# Designing an antibody against a charged helix of nitrogen regulatory protein P-II

A surface crowded with charges poses a chemical problem: its polar groups are already well served by water, and a binder must compensate for each one it buries. The site studied here, on nitrogen regulatory protein P-II from Planctomycetota, was a helical stretch and its neighboring loops, with acidic, basic and aliphatic side chains mixed together. Every structure and binding effect described here was predicted by computation, not measured.

Target sequence: MKQVVAIIKPYLAEKVLDGLKRAPLEAIHVREVKGYGRQKSYLDQYGENEYSMAFLPKVEIVLWVDDLRVDEIVRKIVEVARTGRMGDGKIFVTSVDSFATIMEMGEQES

Starting antibody Fv, heavy and light chains: VH: EVQLVQSGAEVKKPGSSVKVSCKASGYDFTYYVIHWVRQAPGQGLEWIGYIATFSRTAKYAQKFQGRVTLTSDKSTSTAYMELSSLRSEDTAVYYCARNLDFTAALGVWGQGTTVTVSS VL: DIQMTQSPSSLSASVGDRVTITCRASEHISDELSWYQQKPGKVPKLLIYNTDDLEEGVPSRFSGSGSGTDFTLTISSLQPEDVATYYCQHYEDSLLTFGQGTRLEIK

Modelled complex:
């Protein structure tokens, strides 16, 4: 089991999610976030006060998927979310050591 | 056109190792998984494992755990299977194969590489 | 580990016959079951994936069905070019497993 976290431009979120609709995911969560990164270095050219609130809207997609499928999930996200411009976002992949379905916890018999 | 082209036939002695290559073309190698499957003469298909290039994940059938190593080289779009401590029972045709999108179904197959282990 | 057992191991049938090949899993599995055709001297070819989805270019006389432990490949009207060995394949928890194969011949 792997966790994939994609931070992308908000206007591309629906297209990314549509591209993943047939993927056999364990779960998927979406939330609106604000952040900044290398974009802030470009924004500093326009004045500190205009960009002192340089946290920009992003969409965070967090999903869990079987190891076999991670590379294809990343491909689909990159194909949709990459514009070639600053702020296209980031993808993180981490291993999940343990997971369980809450309803099944406490049913320790085979 | 998606293609998988494998290295040529090999003749090996017991106790040695073999490394088979599988060169991919017609798609972005980084984002797909390569499976390895073998077939002994007159026998059925046997799954060996898979390698995923981006996530750097390799999985092996229990029978091959400890004897097989799957690797890939994204700069040449090539996957490799190395099988060590060869025995006569390892004589087979070795295939690489690529899955269909979001499935474990093997939609594209290499031509096969015959490995013969004899003393 | 999950084992896949095919039945029958071999069969002969006449052109135009309805042919059924069964694949049985040692425990309940998902619908991620595929069927392959391997003609003599050729590489395997995918026919059906996800139990009942027909691969592009495969004749409509091939169909798949099943769930749980029992899965079936059906050829509605056998053709001479269908002489091959047929394999089922299942995927569960990052592992693939092939059935032992069913050899199909024309009488």
């Amino acid at each position: 089991m792997k966790q994939v976290v994609a931070i992308i431009k908000p206007y591309l979120a629906e297209k990314v999610l549509d591209g993943l609709k047939r993927a056999p995911l364990e779960a998927i969560h979406v939330r609106e976030v604000k952040g900044y990164g290398r974009q802030k270095s470009y924004l500093d050219q326009y004045g500190e006060n205009e960009y002192s609130m340089a946290f920009l809207p992003k969409v965070e997609i967090v999903l869990w998927v079987d190891d076999l499928r991670v590379d294809e999930i990343v491909r689909k996200i990159v194909e949709v979310a990459r514009t070639g411009r600053m702020g296209d976002g980031k993808i993180f992949v981490t291993s999940v050591d343990s997971f369980a379905t809450i309803m099944e916890m406490g049913e320790q018999e085979s | 056109e998606v293609q998988l082209v494998q290295s040529g036939a090999e003749v090996k002695k017991p106790g040695s190792s073999v490394k088979v290559s599988c060169k991919a073309s017609g798609y972005d190698f980084t984002y797909y998984v390569i499976h390895w499957v073998r077939q002994a003469p007159g026998q059925g298909l046997e799954w060996i494992g898979y390698i995923a290039t981006f996530s750097r994940t390799a999985k092996y059938a229990q029978k091959f755990q400890g004897r097989v190593t799957l690797t890939s080289d994204k700069s040449t779009s090539t996957a490799y299977m190395e099988l060590s401590s060869l025995r006569s029972e390892d004589t087979a045709v070795y295939y690489c194969a690529r899955n269909l999108d979001f499935t474990a179904a093997l939609g594209v197959w290499g031509q096969g590489t015959t490995v013969t282990v004899s003393s | 580990d999950i084992q896949m057992t095919q039945s029958p191991s071999s069969l002969s049938a006449s052109v135009g016959d309805r042919v059924t090949i069964t694949c049985r899993a040692s425990e309940h599995i998902s619908d991620e079951l595929s069927w392959y055709q391997q003609k003599p001297g050729k590489v395997p070819k995918l026919l059906i994936y996800n139990t009942d989805d027909l691969e592009e270019g495969v004749p409509s006389r091939f169909s798949g069905s099943g769930s749980g432990t029992d899965f079936t490949l059906t050829i509605s009207s056998l053709q001479p070019e269908d002489v091959a060995t047929y394999y089922c394949q299942h995927y569960e928890d990052s592992l693939l497993t092939f059935g032992q194969g069913t050899r199909l011949e024309i009488k």

Residues are numbered sequentially along each chain, not by an antibody numbering scheme. Each trial was built on and compared with the reference, meaning the best design up to that point.

## Trial 1: heavy F29Y

Heavy Phe29, in CDR-H1, had no steady contact with the target. Its replacement by tyrosine was favored by the calculation and became the reference. Tyr29 made no steady contact either, although heavy Phe102 gained packing against target Pro24. Any benefit was probably indirect, perhaps a shift in how the loops sat.

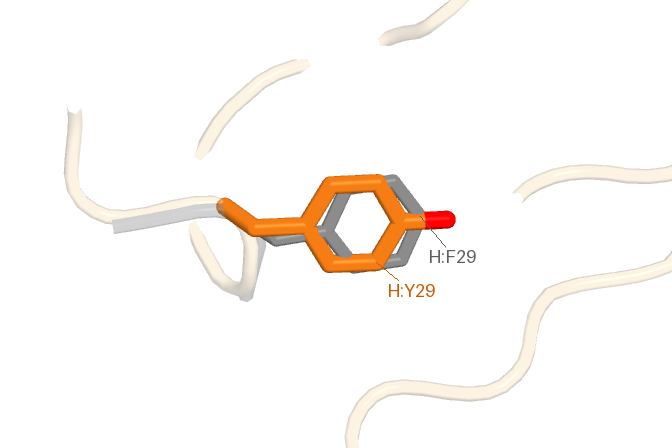
Heavy F29Y, with the old side chain in gray and the new one in orange; target residues are blue in close-ups, but none is near enough to be drawn here. The close-ups each come from a single predicted structure, whose polar contacts are dashed; a bond that most other predictions lack is treated as absent in the text.

## Trial 2: heavy T30F

Heavy Thr30, next along the loop, only grazed target Asp71. The variant with phenylalanine scored above the reference and was carried forward. The larger side chain still only grazed Asp71, so the contacts did not explain the gain.

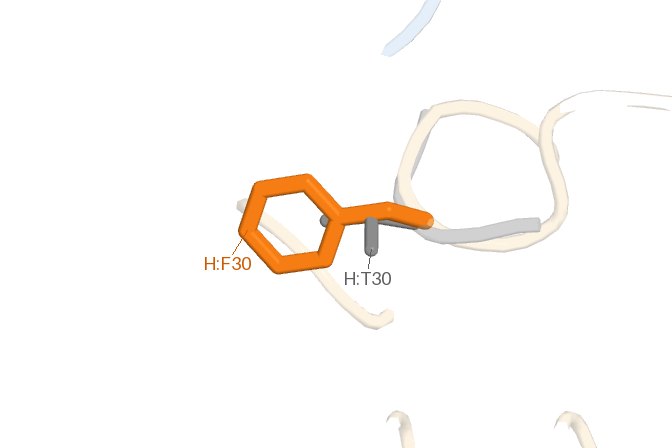
Heavy T30F, with no target residue near enough to be drawn.

## Trial 3: heavy K59I

Heavy Lys59, in CDR-H2, packed against target Asp67 and formed a salt bridge with it. Isoleucine was computed to be about neutral, and the reference was kept. Ile59 made only a glancing contact with Asp67. The salt bridge apparently contributed little, as can happen when an ion pair only just repays the cost of displacing water.

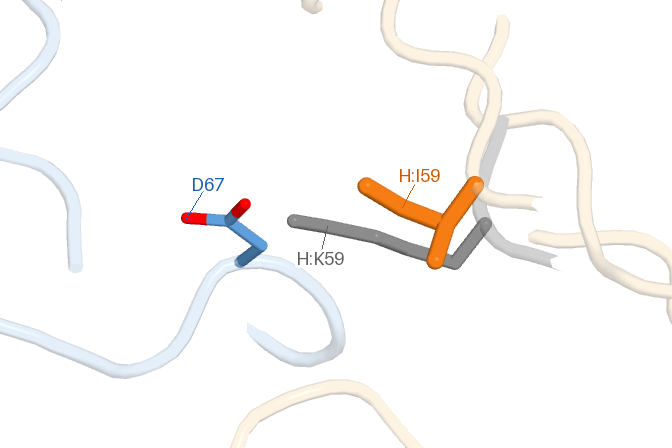
Heavy K59I beside target Asp67.

## Trial 4: heavy F54T

In CDR-H2, heavy Phe54 packed against target Asp71, Val74 and Val93, and made a backbone hydrogen bond to Asp71. Threonine was strongly disfavored by the calculation and was not retained. No reliable binding pose emerged. A short, polar side chain probably could not cover the two valines as the phenyl ring had.

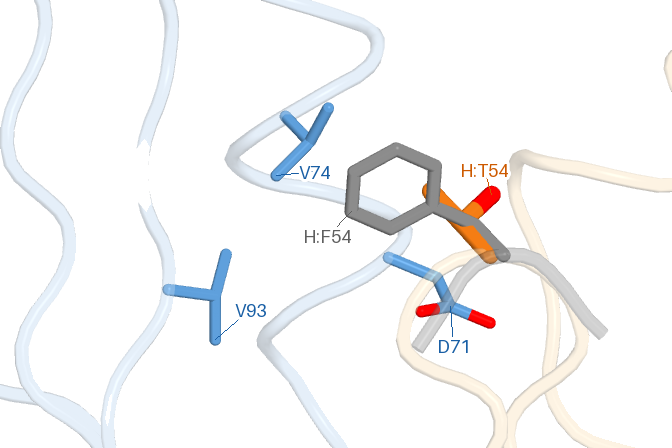
Heavy F54T with target Asp71, Val74 and Val93.

## Trial 5: heavy S55K / light D93H

Heavy Ser55 hydrogen-bonded to target Asp71 through both side chain and backbone, while light Asp93, in CDR-L3, lay near the like charge of target Asp66. The double replacement scored far below the reference and was dropped. The complex could not be modelled with confidence. Lysine may have fitted poorly in the serine's place, but this trial alone could not separate the two changes.

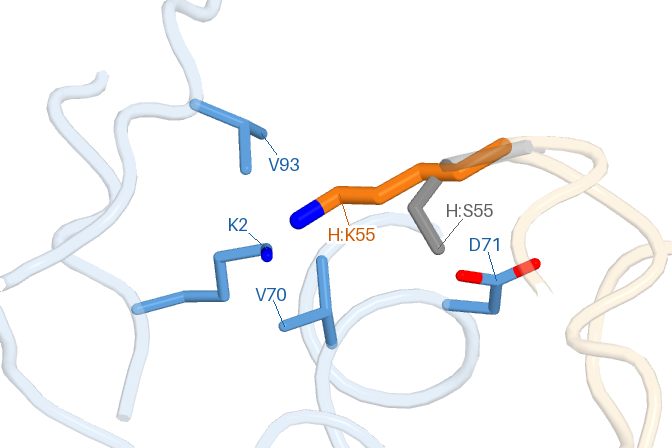
Heavy S55K, with the variant laid onto the earlier design's pose, near target Lys2, Val70, Asp71 and Val93.

## Trial 6: heavy Y31R

Heavy Tyr31, in CDR-H1, lay against target Asp71, Val74 and Arg75 and shared a backbone-to-backbone hydrogen bond with Glu72. Arginine was expected to reduce affinity greatly, so tyrosine stayed.

Arg31 packed against target Glu72 and Arg75 and formed a salt bridge with Glu79, but approached the like charge of Lys76. The backbone bond disappeared, heavy Tyr32 lost its hold on target Arg75, and heavy Phe54 left target Val74. Heavy Asp28 and Phe30 engaged Arg75 instead. The new ion pairs seemingly could not compensate for the disrupted aromatic packing.

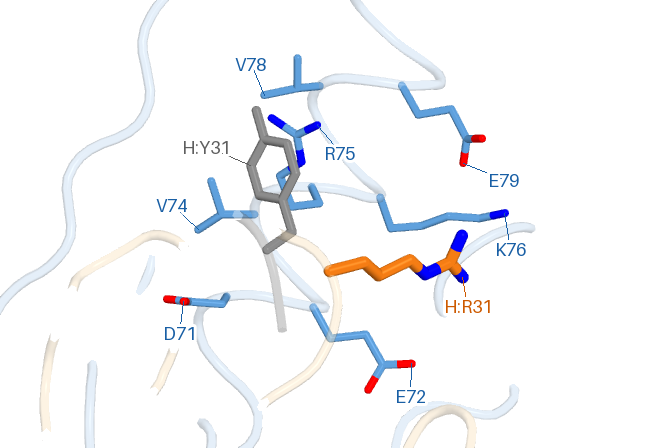
Heavy Y31R with target Asp71, Glu72, Val74, Arg75, Lys76, Val78 and Glu79.

## Trial 7: heavy S55P

Proline replaced heavy Ser55, whose side chain and backbone both bonded to target Asp71. This was computed to be highly unfavorable, and the reference stood. No dependable pose was found. Proline has neither a hydroxyl nor a backbone NH to offer a carboxylate, and its ring may also have distorted the loop.

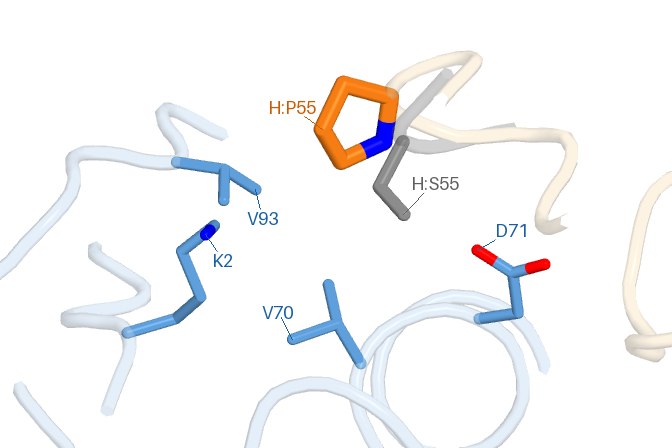
Heavy S55P with target Lys2, Val70, Asp71 and Val93.

## Trial 8: heavy F102P

Heavy Phe102, in CDR-H3, packed between target loop residues Ala23 and Pro24 and helix residues Glu72, Ile73 and Lys76. Its backbone hydrogen-bonded to target Arg69 and Glu72. With proline, the design scored far below the reference and was discarded.

Pro102 kept only the bond to Arg69. Light Tyr91 lost its hydrogen bond to target Asp66 and its packing on Leu68, contacts taken up by light Ser94 and heavy Ala104, respectively. The ring had probably anchored CDR-H3 between loop and helix.

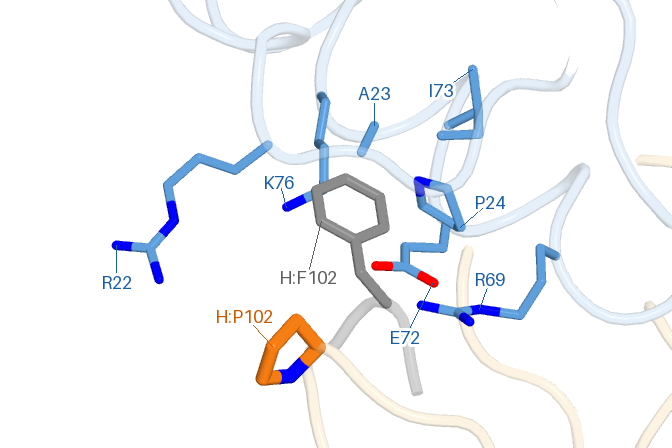
Heavy F102P with target Arg22, Ala23, Pro24, Arg69, Glu72, Ile73 and Lys76.

## Trial 9: heavy D101R / light Y91H

Heavy Asp101, in CDR-H3, formed a salt bridge with target Arg75 while sitting near the like charge of Glu72. Light Tyr91, in CDR-L3, hydrogen-bonded to target Asp66 and packed against Asp66, Leu68 and Arg69. The calculation strongly disfavored the pair, and neither replacement was kept.

Arg101 scarcely reached Glu72, and the bridge to Arg75 was gone. His91 bonded to Asp66 and Arg69 but packed only against Leu68, while light Ser94 gained bonds to Asp66. The lost bridge, the reduced packing or both may have been responsible.

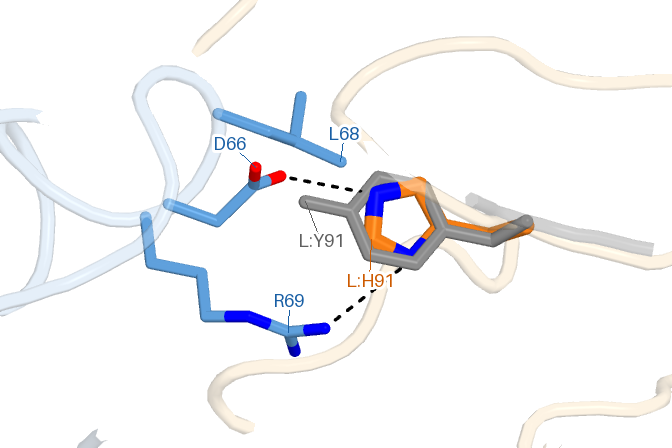
Light Y91H with target Asp66, Leu68 and Arg69.

## Trial 10: light E32R

Light Glu32, in CDR-L1, formed a salt bridge with target Arg69. Reversing its charge was expected to reduce affinity, so glutamate remained. Arg32 merely brushed target Pro24. Light Tyr91 again lost its bond to target Asp66 and its packing on Leu68, and light Ser94 bonded to Asp66. The likely cost was leaving Arg69 without this acidic partner.

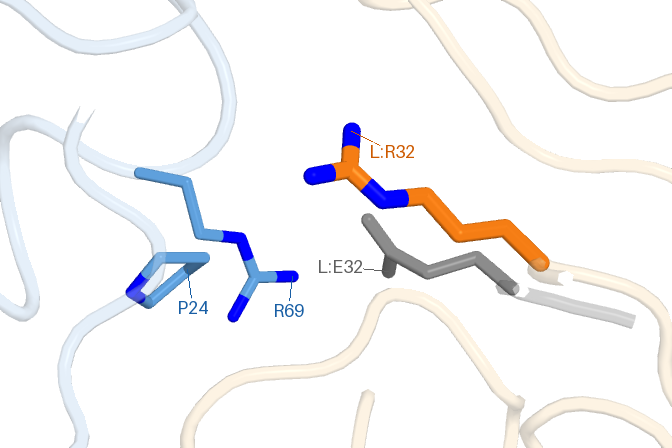
Light E32R with target Pro24 and Arg69.

## Trial 11: heavy S55Y

Tyrosine was tried in place of heavy Ser55, the hydrogen-bonding partner of target Asp71. The variant scored far below the reference and was set aside. It yielded no trustworthy pose. Tyrosine also carries a hydroxyl, but much farther from the backbone, which suggested that size and placement mattered as well as the functional group.

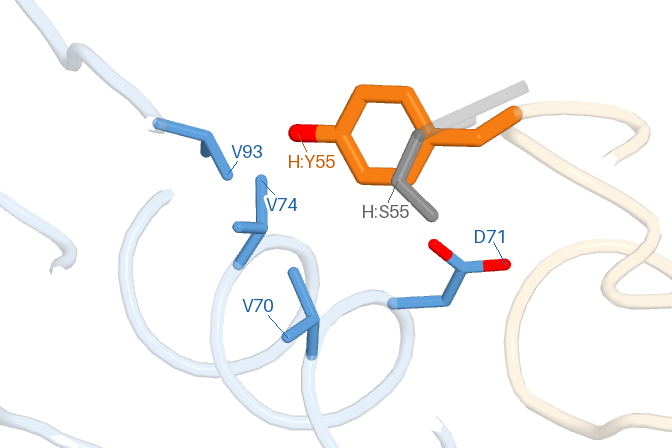
Heavy S55Y with target Val70, Asp71, Val74 and Val93.

## Trial 12: heavy Y31N / Y32S

Heavy Tyr31 covered target Asp71, Val74 and Arg75, while heavy Tyr32 packed against target Glu72 and Arg75 and hydrogen-bonded to the latter. Exchanging both for small polar residues was computed to be unfavorable, and the tyrosines stayed.

Asn31 packed only against Arg75, and Ser32 hardly touched Asp71 and Arg75. Heavy Phe54 lost its packing on target Asp71, heavy Arg98 came near the like charge of target Arg75, and heavy Asp101 gained packing against target Lys76. Lost aromatic coverage was a plausible cause, though neither replacement was isolated.

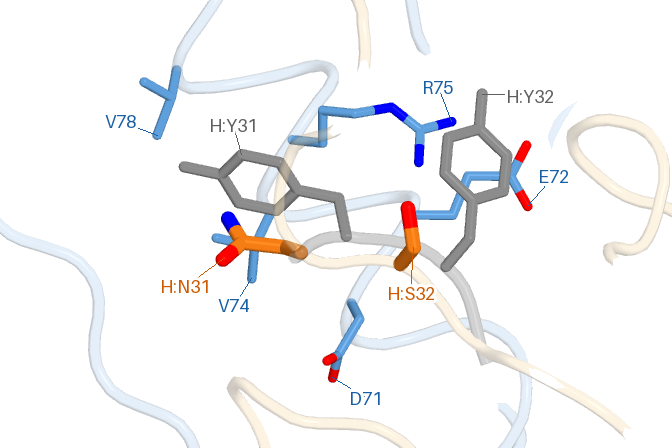
Heavy Y31N / Y32S with target Asp71, Glu72, Val74, Arg75 and Val78.

## Trial 13: heavy Y31K

Lysine replaced heavy Tyr31, which lay along target Asp71, Val74 and Arg75. A large reduction in affinity was expected, and the reference was unchanged. Lys31 packed against target Glu72 and Arg75, and its neighbors rearranged as they had with arginine: heavy Asp28 and Phe30 engaged Arg75, Tyr32 released it, and Phe54 left Val74. A flexible cation seemed a poor substitute for the ring beside this partly basic stretch of helix.

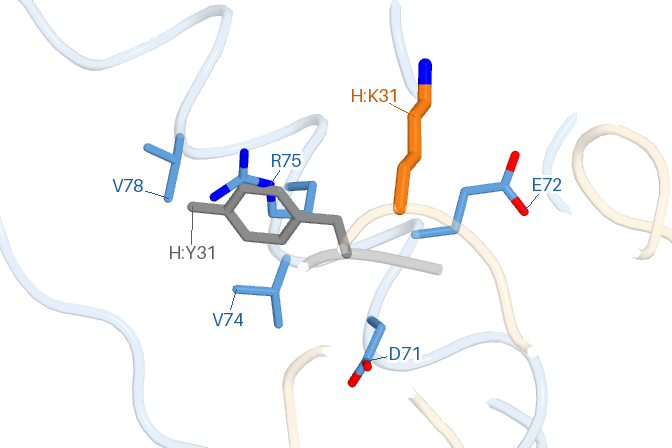
Heavy Y31K with target Asp71, Glu72, Val74, Arg75 and Val78.

## Trial 14: heavy S55K

Here lysine alone replaced heavy Ser55 at its hydrogen bonds to target Asp71. It was strongly disfavored by the calculation and was not adopted. Again no pose was reliable, so this replacement was sufficient to account for trial 5. Charge complementarity apparently could not stand in for a small hydrogen-bond donor in the right place.

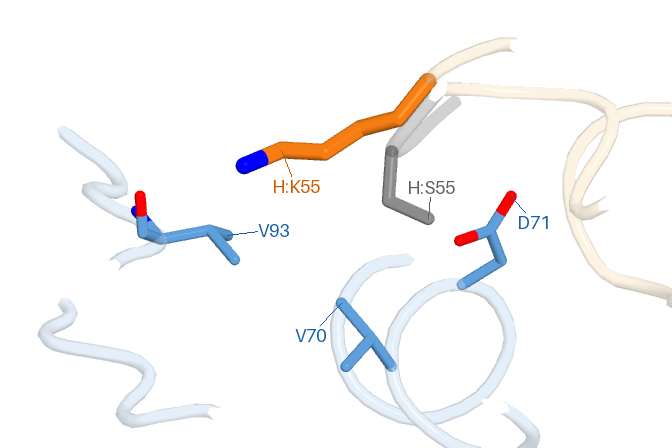
Heavy S55K, with the variant laid onto the earlier design's pose, near target Val70, Asp71 and Val93.

## Trial 15: heavy F102Q

Glutamine replaced heavy Phe102, the ring between target Ala23 and Pro24 and the helix. The design scored far below the reference, and phenylalanine was retained. Gln102 only skimmed target Arg69, Glu72 and Lys76. Light Tyr91 shed contacts as in trial 8, while heavy Asp101, heavy Ala104 and light Ser94 gained some. Since glutamine lacks proline's backbone restrictions, the two results together pointed to the missing ring.

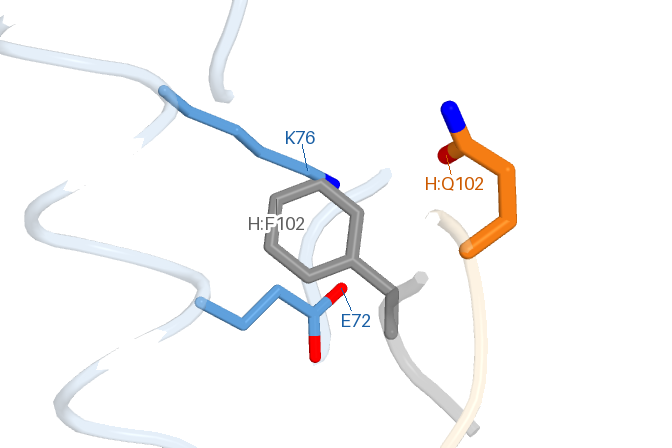
Heavy F102Q, with the old binder laid onto the new pose, near target Glu72 and Lys76.

## Trial 16: light D93N / S94D

In CDR-L3, light Asp93 lay near the like charge of target Asp66, and light Ser94 lightly touched target Asp66, Asp67 and Leu68. The double replacement was expected to enhance affinity and became the reference.

Asn93 only grazed Asp66. Asp94 packed against Asp66 and Asp67 and hydrogen-bonded to the backbone of Asp67 and Leu68, while heavy Thr57 gained packing on Asp67. Backbone NH groups at the start of a helix suit a carboxylate, which may have outweighed the nearby negative charges. Neutralizing position 93 may also have helped; the two effects were not separated.

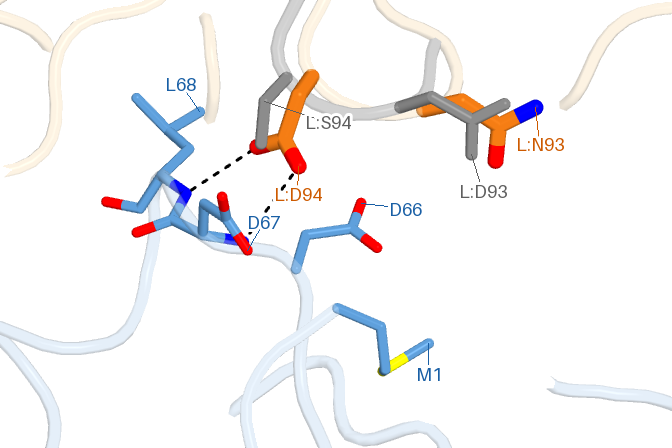
Light D93N / S94D with target Met1, Asp66, Asp67 and Leu68.

## The resulting design

The best design carried heavy F29Y / T30F and light D93N / S94D. It scored far above the starting antibody, and its interface was predicted with confidence.

Final sequences: VH: EVQLVQSGAEVKKPGSSVKVSCKASGYDYFYYVIHWVRQAPGQGLEWIGYIATFSRTAKYAQKFQGRVTLTSDKSTSTAYMELSSLRSEDTAVYYCARNLDFTAALGVWGQGTTVTVSS VL: DIQMTQSPSSLSASVGDRVTITCRASEHISDELSWYQQKPGKVPKLLIYNTDDLEEGVPSRFSGSGSGTDFTLTISSLQPEDVATYYCQHYENDLLTFGQGTRLEIK

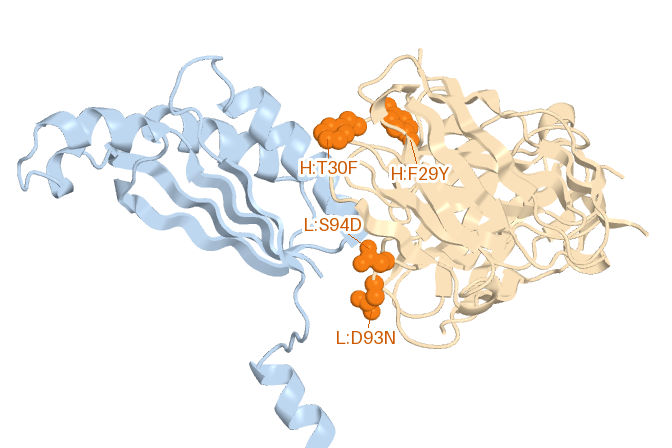
The whole final complex, with the target in pale blue, the binder in pale orange and side chains that differ from the start as orange spheres.

## What the predictions favored at this site

The predictions favored aromatic coverage of the target helix: heavy Phe54 on Val74, Phe102 between Pro24 and Ile73, and Tyr31, alongside Tyr32, on Arg75. They also favored a small hydrogen-bond donor, heavy Ser55, at target Asp71, and an acid, light Glu32, opposite target Arg69.

At the start of the helix, light Asn93 and Asp94 were favored as a pair. Heavy Asp101 and light Tyr91 were preferred to their joint replacement. Aromatics at heavy 29 and 30 helped without a clear contact explanation, and the salt bridge from heavy Lys59 appeared dispensable.

The changes to avoid, by these calculations, were removing the rings at heavy 31, 54 or 102, putting bulk or proline at heavy 55, and adding positive charge at heavy 31 or light 32. Although the site was rich in acids, no trial that introduced lysine or arginine was favored.